Scientist: This site on a DNA-binding MarR family transcriptional regulator mixes helices, strands and loops, with acidic, basic and greasy side chains close together. How does a nanobody satisfy such a patchwork?

The target is: MTPLLERLGALVHQSVRDDAARHGLLPIHVLVLGYLARANRYSDLPIAIAEYFGITRGTVSQSLAVLEGKGLLVKEPDERHGRRIHLRMTRAGRAVLNDSWTQRIEQELTSLAPGAAALEESLHGVLVTLQRLNGRRPFGVCSQCAHFLREPRGARCGLTGEALATEQTLKICREWTAAAGEAA

The starting nanobody, numbered sequentially rather than by an antibody scheme, is: QVQLQESGGGLVQPGGSLRLSCAASGRIFKKSPMSWFRQAPGKEREFVAVAYGNGRGTFYADSVQGRFTVSRDDAKNTVYLQMNSLKPEDTAVYYCAIISPYYSGAGYFYWGQGTQVTVSA

Backbone model:
């Protein structure tokens, strides 16, 4: 099984490299943009990127400088936490992700024979195992988090006490916590 | 494999009603959110409503709150969107989406083909 995972990983990275080259970018730049498309407001921070990809804060800072300099994202200070910087993709940044090799490969994977959902479940199990063995933080979908609280007029995070915008509930969070009997 | 088919779109006068259905033809995750999105000509696709799984409720975009109702029938693998008090600005192609409960999160991983709703004055 391990040799299959190694070969699959290499081919996926090749697709990302090809996408990056088309935009004058490195693979990490495209991966960071893809991450930001999925990250909630608690996870659109430089530290969350470092945790997600297992790279240094310095590498993240260099990558963000390139992306900002090319107009693909902007840095926005947090109103409540002055040292915290949020990252927001521009329209140009989102355009890098459109019609990518990664997006096209995803379309092919979803057209696989019966069992695509079972395959995704098995791959998720592999991911969780690797995260545990490597001491990595488990990211997960906000609406699946143990701290997700539904209210009559919306949703609230039980960890932060803050109201959650609808789109934020469908994104991944670095503070994600498994509910009993559920996984990320 | 999950395959999604929307139905129930059509032409309606302002103030009218339509009910959209989205049937899944494969296995879906009980905890997966089932959502509706729409895309008007020349605009980006936008969120409309979500029925969260595992008893976690529903949620709506501000523009449709109080007029639209989303519901799901897990036994039939179907999500519905009841649209009342329709306005010309509700004119769009409506897509259903089932979200992986797992890691990929950016993804309304399984998308339908869409159904046209036209509200003409």
């Amino acid at each position: 099984m391990t040799p299959l995972l190694e070969r699959l990983g290499a081919l996926v990275h090749q697709s990302v490299r090809d996408d990056a080259a088309r935009h004058g970018l490195l693979p990490i730049h495209v991966l960071v943009l893809g991450y930001l498309a999925r990250a909630n407001r608690y996870s659109d921070l430089p530290i969350a990127i470092a945790e997600y990809f297992g790279i240094t804060r310095g590498t993240v800072s260099q990558s963000l400088a390139v992306l900002e300099g090319k107009g693909l994202l902007v840095k926005e200070p947090d109103e409540r936490h002055g040292r915290r910087i949020h990252l927001r993709m521009t329209r140009a940044g989102r355009a890098v992700l459109n019609d990518s090799w990664t997006q096209r490969i995803e379309q092919e994977l979803t057209s696989l024979a019966p069992g695509a959902a079972a395959l995704e479940e098995s791959l998720h199990g592999v991911l969780v195992t690797l995260q545990r063995l490597n001491g990595r933080r488990p990211f997960g979908v906000c609406s699946q988090c143990a701290h997700f609280l539904r209210e009559p007029r919306g949703a609230r995070c039980g960890l932060t006490g803050e109201a959650l915008a609808t789109e934020q509930t469908l994104k991944i969070c670095r503070e994600w916590t498994a509910a009993a009997g559920e996984a990320a | 494999q999950v395959q999604l088919q929307e139905s129930g779109g059509g032409l309606v006068q302002p103030g009218g009603s339509l009910r959209l259905s989205c049937a899944a033809s494969g296995r879906i995750f009980k905890k997966s959110p089932m959502s509706w999105f729409r895309q008007a000509p020349g605009k980006e696709r936008e969120f409309v409503a979500v029925a969260y799984g595992n008893g976690r409720g529903t949620f709506y975009a501000d523009s449709v709150q109080g007029r639209f109702t989303v519901s799901r029938d897990d036994a039939k693998n179907t999500v519905y969107l009841q649209m009342n008090s329709l306005k010309p600005e509700d004119t769009a192609v409506y897509y259903c989406a089932i979200i992986s409960p797992y890691y990929s999160g950016a993804g309304y991983f399984y998308w339908g083909q869409g159904t046209q709703v036209t509200v003409s004055a």

Colleague: We can compare each variant with its parent, the best design so far. All structures and binding changes here are computed, not measured at the bench.

Scientist: The binder's F59, in CDR2, rests against target G154 and T166. By your best estimate, does F59W strengthen, weaken or preserve binding?

Colleague: Roughly preserves it, by this estimate. The variant's placement is uncertain, so I can't say what the larger ring touches. The parent stays.

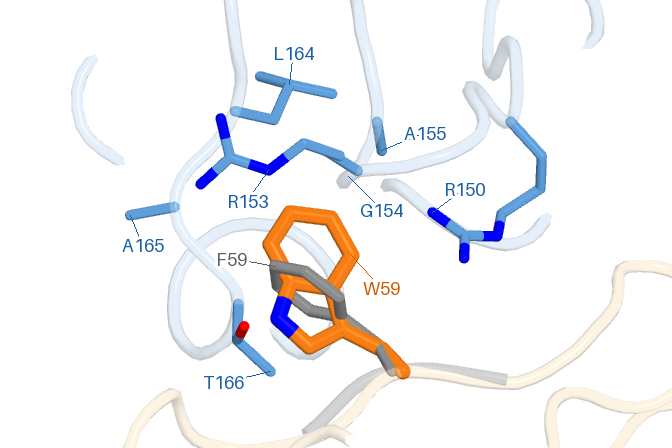
F59W near target G154 and T166, with the old side chain gray, the new one orange and target residues blue. In every panel, a dashed line is a polar contact in that particular model; only those that persist from model to model count as bonds in the text.

Scientist: Also in CDR2, N54 hydrogen-bonds to target E182. What is N54D/F59L likely to do to binding?

Colleague: Likely enhance it, and this becomes the parent. D54 has no stable partner, while L59 keeps the contacts with G154 and T166. The backbone of binder R56 gains a hydrogen bond to target R150, and framework Q65 reaches target R153. The loop may settle better, but neither substitution can take the credit alone.

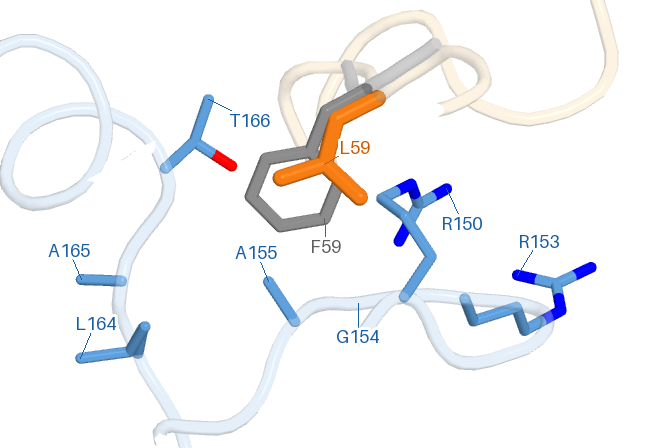
F59L beside target R153, G154 and T166.

Scientist: Consider G57M, where the CDR2 glycine only grazes target R150. Does it raise, lower or preserve binding?

Colleague: Lowers it, in the prediction, and leaves the binding geometry unresolved. Perhaps the loop needs glycine's backbone freedom, or lacks room for methionine.

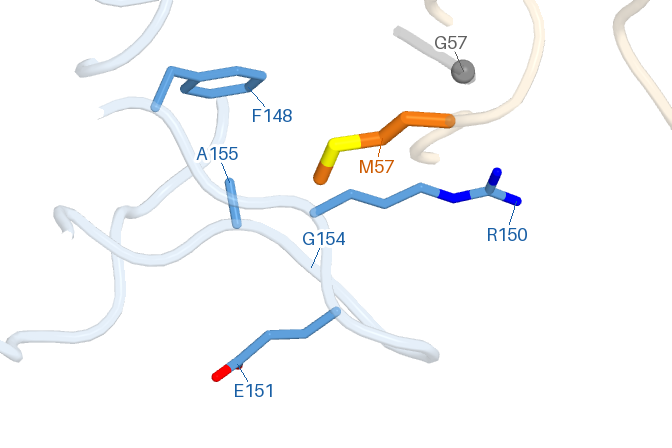
G57M near target F148 and R150.

Scientist: The parent's L59 lies against target G154 and T166. With L59D, would the binder hold on more firmly?

Colleague: Yes, more firmly, as modelled, so we carry it forward. D59 forms a salt bridge with target R150, hydrogen-bonds to the G154 backbone and still touches T166. A carboxylate plausibly exploits polar partners that leucine cannot. Elsewhere, framework E44 gains a salt bridge with target R94, while binder F29 loses target A117.

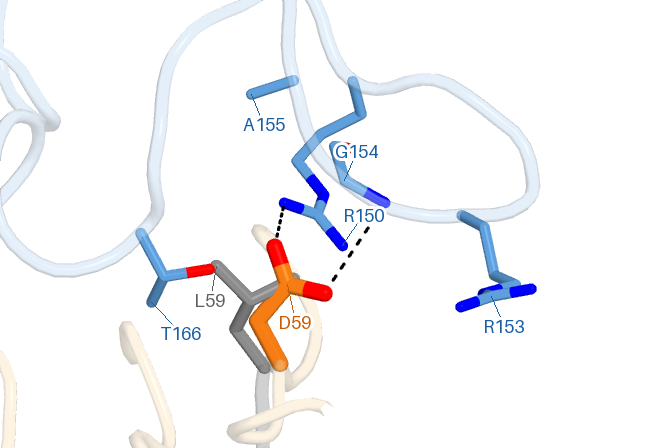
L59D with target R150, G154 and T166.

Scientist: In CDR1, R27 touches target A117 and P33 touches target L170. Does R27G/P33R make the binder stick better?

Colleague: No, predicted binding is far worse, with no reliable arrangement of the complex. Removing the arginine could cost a contact, and replacing proline puts a long, charged chain by a hydrophobic leucine. Either could be responsible.

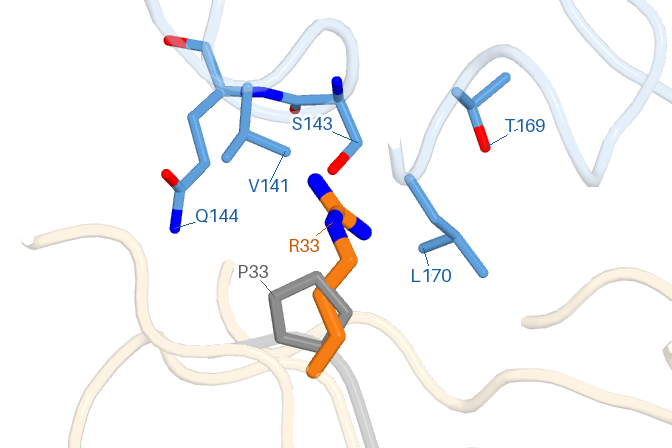
P33R, overlaid on the parent's pose, near target Q144 and L170.

Scientist: I99 in CDR3 nestles against target V141 and L170. Does I99F make this a better binder?

Colleague: No, a much worse one by prediction, and the model cannot dock it with confidence. Both residues are hydrophobic, so I suspect shape: a rigid ring may not fit where the branched isoleucine does.

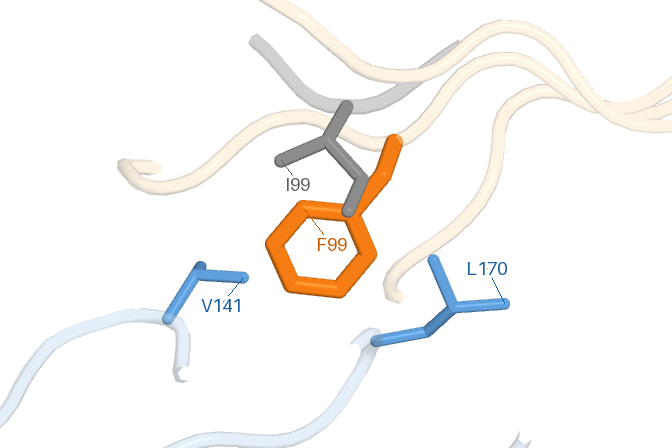
I99F beside target V141 and L170.

Scientist: Back to P33 and its contact with target L170. What is your estimate for P33L alone?

Colleague: It weakens binding, by this estimate. L33 merely brushes target S143, Q144 and L170. Hydrophobicity alone seems insufficient; proline's compact ring or its restraint on the loop may matter, which would also fit the arginine variant.

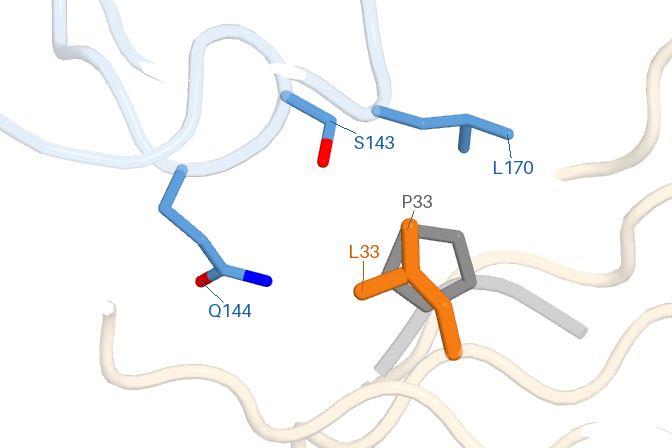
P33L near target S143, Q144 and L170.

Scientist: The binder's Y52, in CDR2, lies against target S143, F148, R150 and T169, and hydrogen-bonds to T169. R27 touches target A117. What is R27L/Y52E likely to do?

Colleague: Likely diminish binding severely. No dependable structure emerges. Glutamate cannot reproduce tyrosine's broad aromatic surface, which makes it a suspect, but R27 changes too.

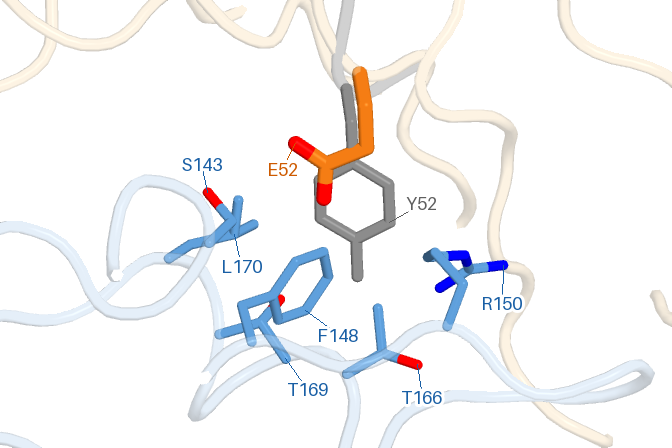
Y52E, overlaid on the parent's pose, among target S143, F148, R150 and T169.

Scientist: Consider Y52S/Y102R, changing that same tyrosine and one in CDR3 that leans on target E120 and E121. Does binding rise, fall or hold?

Colleague: It falls steeply in the prediction, and the pose becomes uncertain. Arginine might seem suited to glutamates, but any benefit fails to show with both rings gone. Both variants lacking binder Y52 fare badly, although neither isolates it.

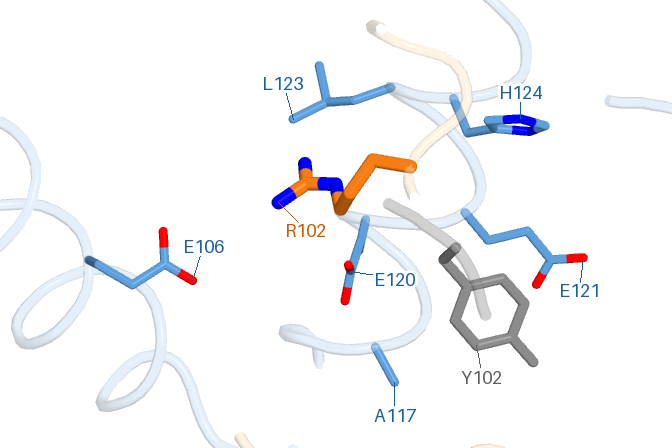
Y102R, overlaid on the parent's pose, near target E120, E121 and H124.

Scientist: V50 in CDR2 makes only glancing contact with target T166 and L170. Would V50K give a firmer hold?

Colleague: No, a far weaker one is predicted, without a trustworthy placement. Lysine probably brings extra length and an unpaired charge into a confined spot beside L170. Light contact need not mean spare room.

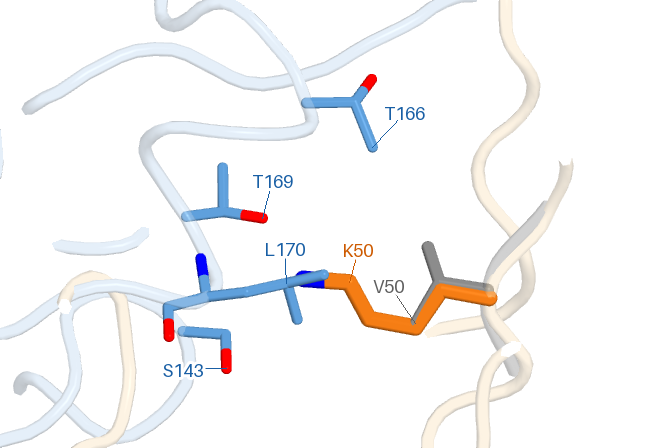
V50K, overlaid on the parent's pose, near target T166 and L170.

Scientist: R56 in CDR2 hydrogen-bonds to the target's S143 backbone and, through its own backbone, to R150. Does R56K make the binder stick better?

Colleague: Yes, it improves predicted binding and becomes the parent. K56 keeps both interactions and also lies along target F148 and R150. The slimmer side chain may fit more closely while still donating a hydrogen bond.

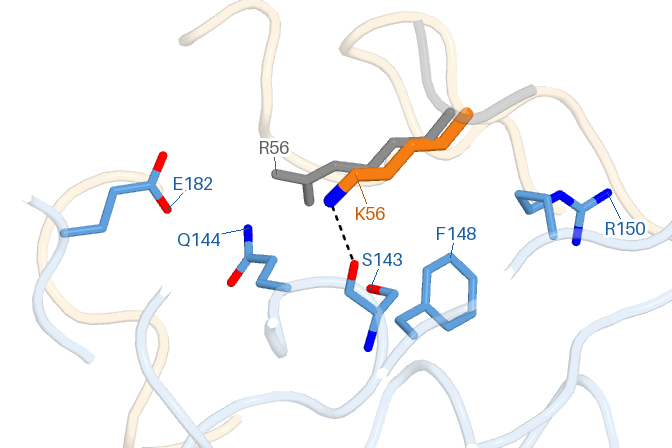
R56K with target S143, F148 and R150.

Scientist: A106 in CDR3 uses its backbone to hydrogen-bond to target R38. Does A106I make a better binder?

Colleague: Yes, the prediction says it does, and we keep it. The bond to R38 persists, binder Q1 gains a backbone hydrogen bond to target E120, and I99 loses touch with target L170. The isoleucine side chain finds no clear new partner, so the contacts don't really explain the gain.

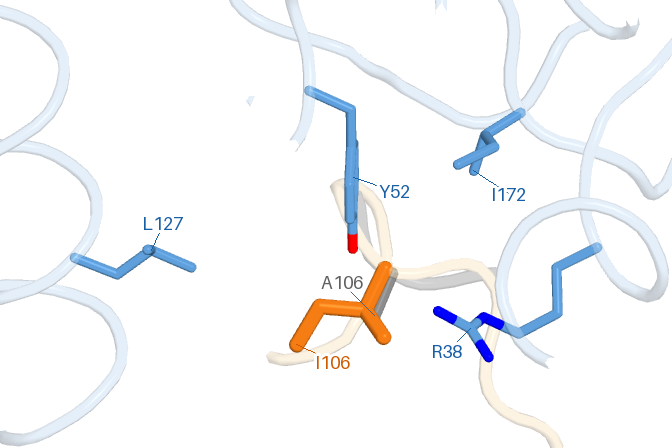
A106I near target R38, L127 and I172.

Scientist: D59 now pairs with target R150 and hydrogen-bonds to T166. S104 in CDR3 bonds backbone to backbone with target V141. What is your estimate for D59F/S104V?

Colleague: Weaker binding, by this estimate. V104 retains the backbone bond and adds contact with target G140, Q144, W176 and A184. F59 rests on G154 and T166, but the salt bridge and hydrogen bond disappear, as does binder Y102's backbone bond to target H124. The polar losses may outweigh the added surface.

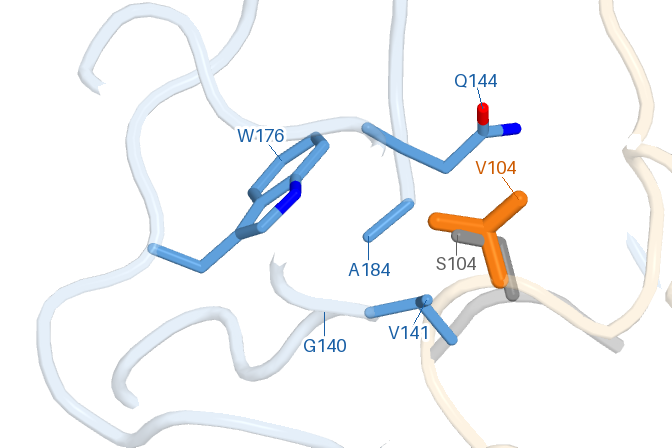
S104V among target G140, V141, Q144 and W176.

Scientist: Y102 sits against target E120, E121 and H124, with that backbone bond to H124. What is Y102F likely to do?

Colleague: Likely nothing much, so tyrosine stays. F102 keeps all those interactions, though binder Q1 slips off target T110. The hydroxyl appears dispensable.

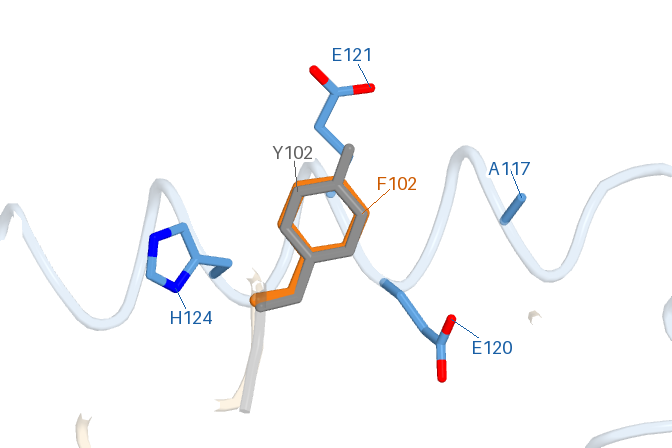
Y102F beside target E120, E121 and H124.

Scientist: Consider D59F alone, replacing the partner of target R150 and T166. Does it raise, lower or preserve binding?

Colleague: Lowers it, as computed. F59 again contacts G154 and T166 without the polar bonds, and framework F47 loses target E167. So this substitution is enough to cause a drop without S104V, supporting the inference that the carboxylate matters here.

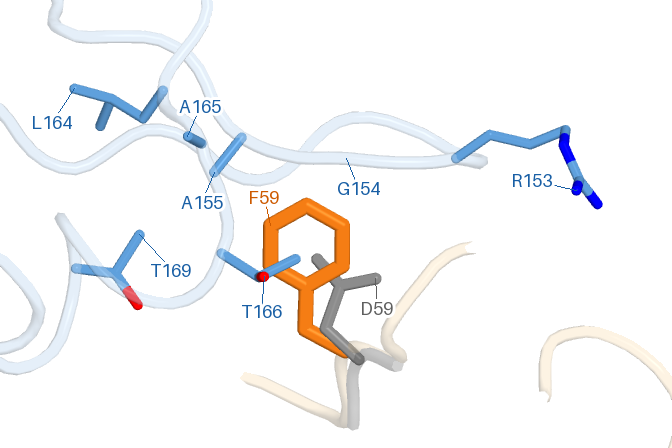
D59F near target G154 and T166.

Scientist: Y103 in CDR3 both touches and hydrogen-bonds to target E120. With Y103M, would the hold be firmer?

Colleague: No, about as firm as before in the model, and the parent stands. M103 keeps the contact without the hydrogen bond, while binder Y110 comes up against E120, perhaps compensating.

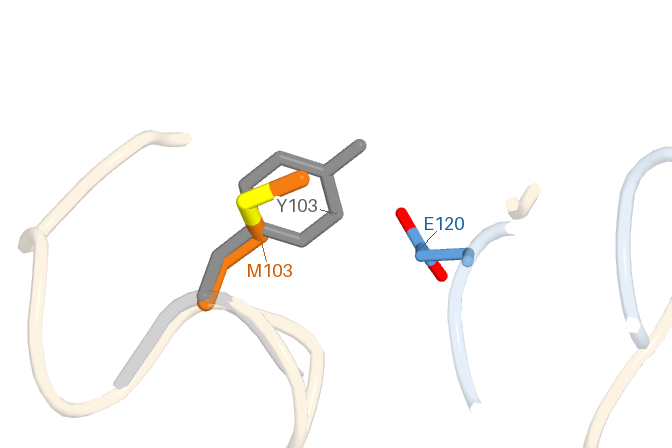
Y103M next to target E120.

Scientist: T58 in CDR2 hydrogen-bonds to target R150 through its backbone. Does T58E make the binder stick better?

Colleague: No, predicted binding stays roughly where it is, so threonine remains. The backbone bond survives, no salt bridge forms, and Q1 loses its contact with target T110. An acid near an arginine apparently needs the right geometry to help.

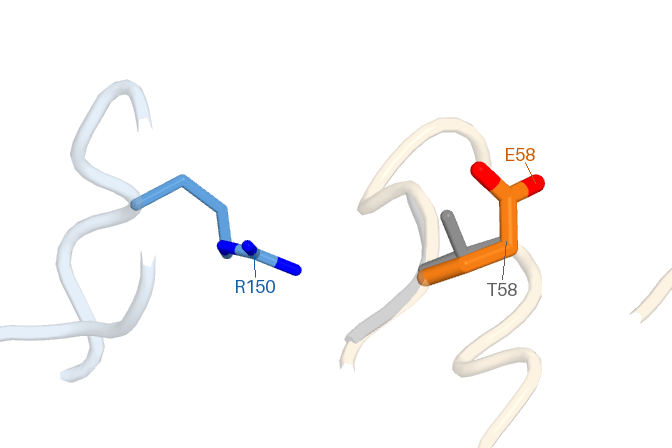
T58E next to target R150.

Scientist: Which design comes out best overall?

Colleague: The one carrying N54D/R56K/F59D/A106I. It is predicted to bind far better than the start, with a confidently modelled interface.

Its sequence is: QVQLQESGGGLVQPGGSLRLSCAASGRIFKKSPMSWFRQAPGKEREFVAVAYGDGKGTDYADSVQGRFTVSRDDAKNTVYLQMNSLKPEDTAVYYCAIISPYYSGIGYFYWGQGTQVTVSA

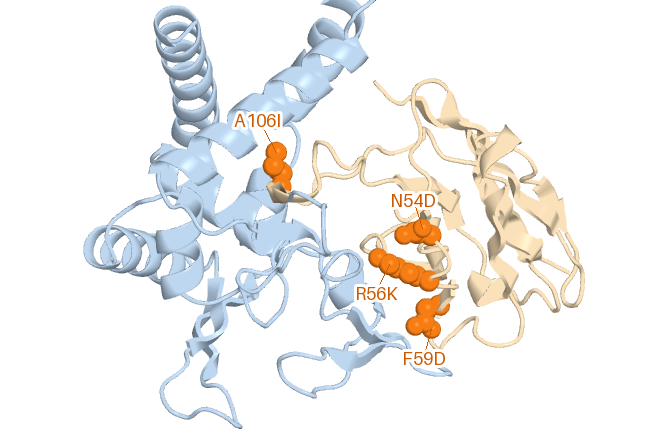
The final complex, with the target pale blue, the binder pale orange and side chains that differ from the start as orange spheres.

Scientist: So what does this target want from a binder?

Colleague: The predictions favor a CDR2 fitted around target R150, with aspartate at binder position 59 for the salt bridge, lysine at 56 alongside target F148, and glycine at 57. Binder Y52 covers the neighboring surface and looks worth keeping, though it is never changed alone.

Around target L170 and V141, they favor the existing compact, nonpolar binder residues P33, V50 and I99, with framework F47 also against L170. In CDR3, either tyrosine or phenylalanine serves at 102, position 103 tolerates methionine, and isoleucine beats alanine at 106 for unclear reasons. Binder residues 102, 104 and 106 all hydrogen-bond through their backbones, so loop shape probably matters.

The predictions argue against added bulk or charge near target L170, against methionine at binder position 57, and against trading the aspartate at 59 for a hydrophobic side chain.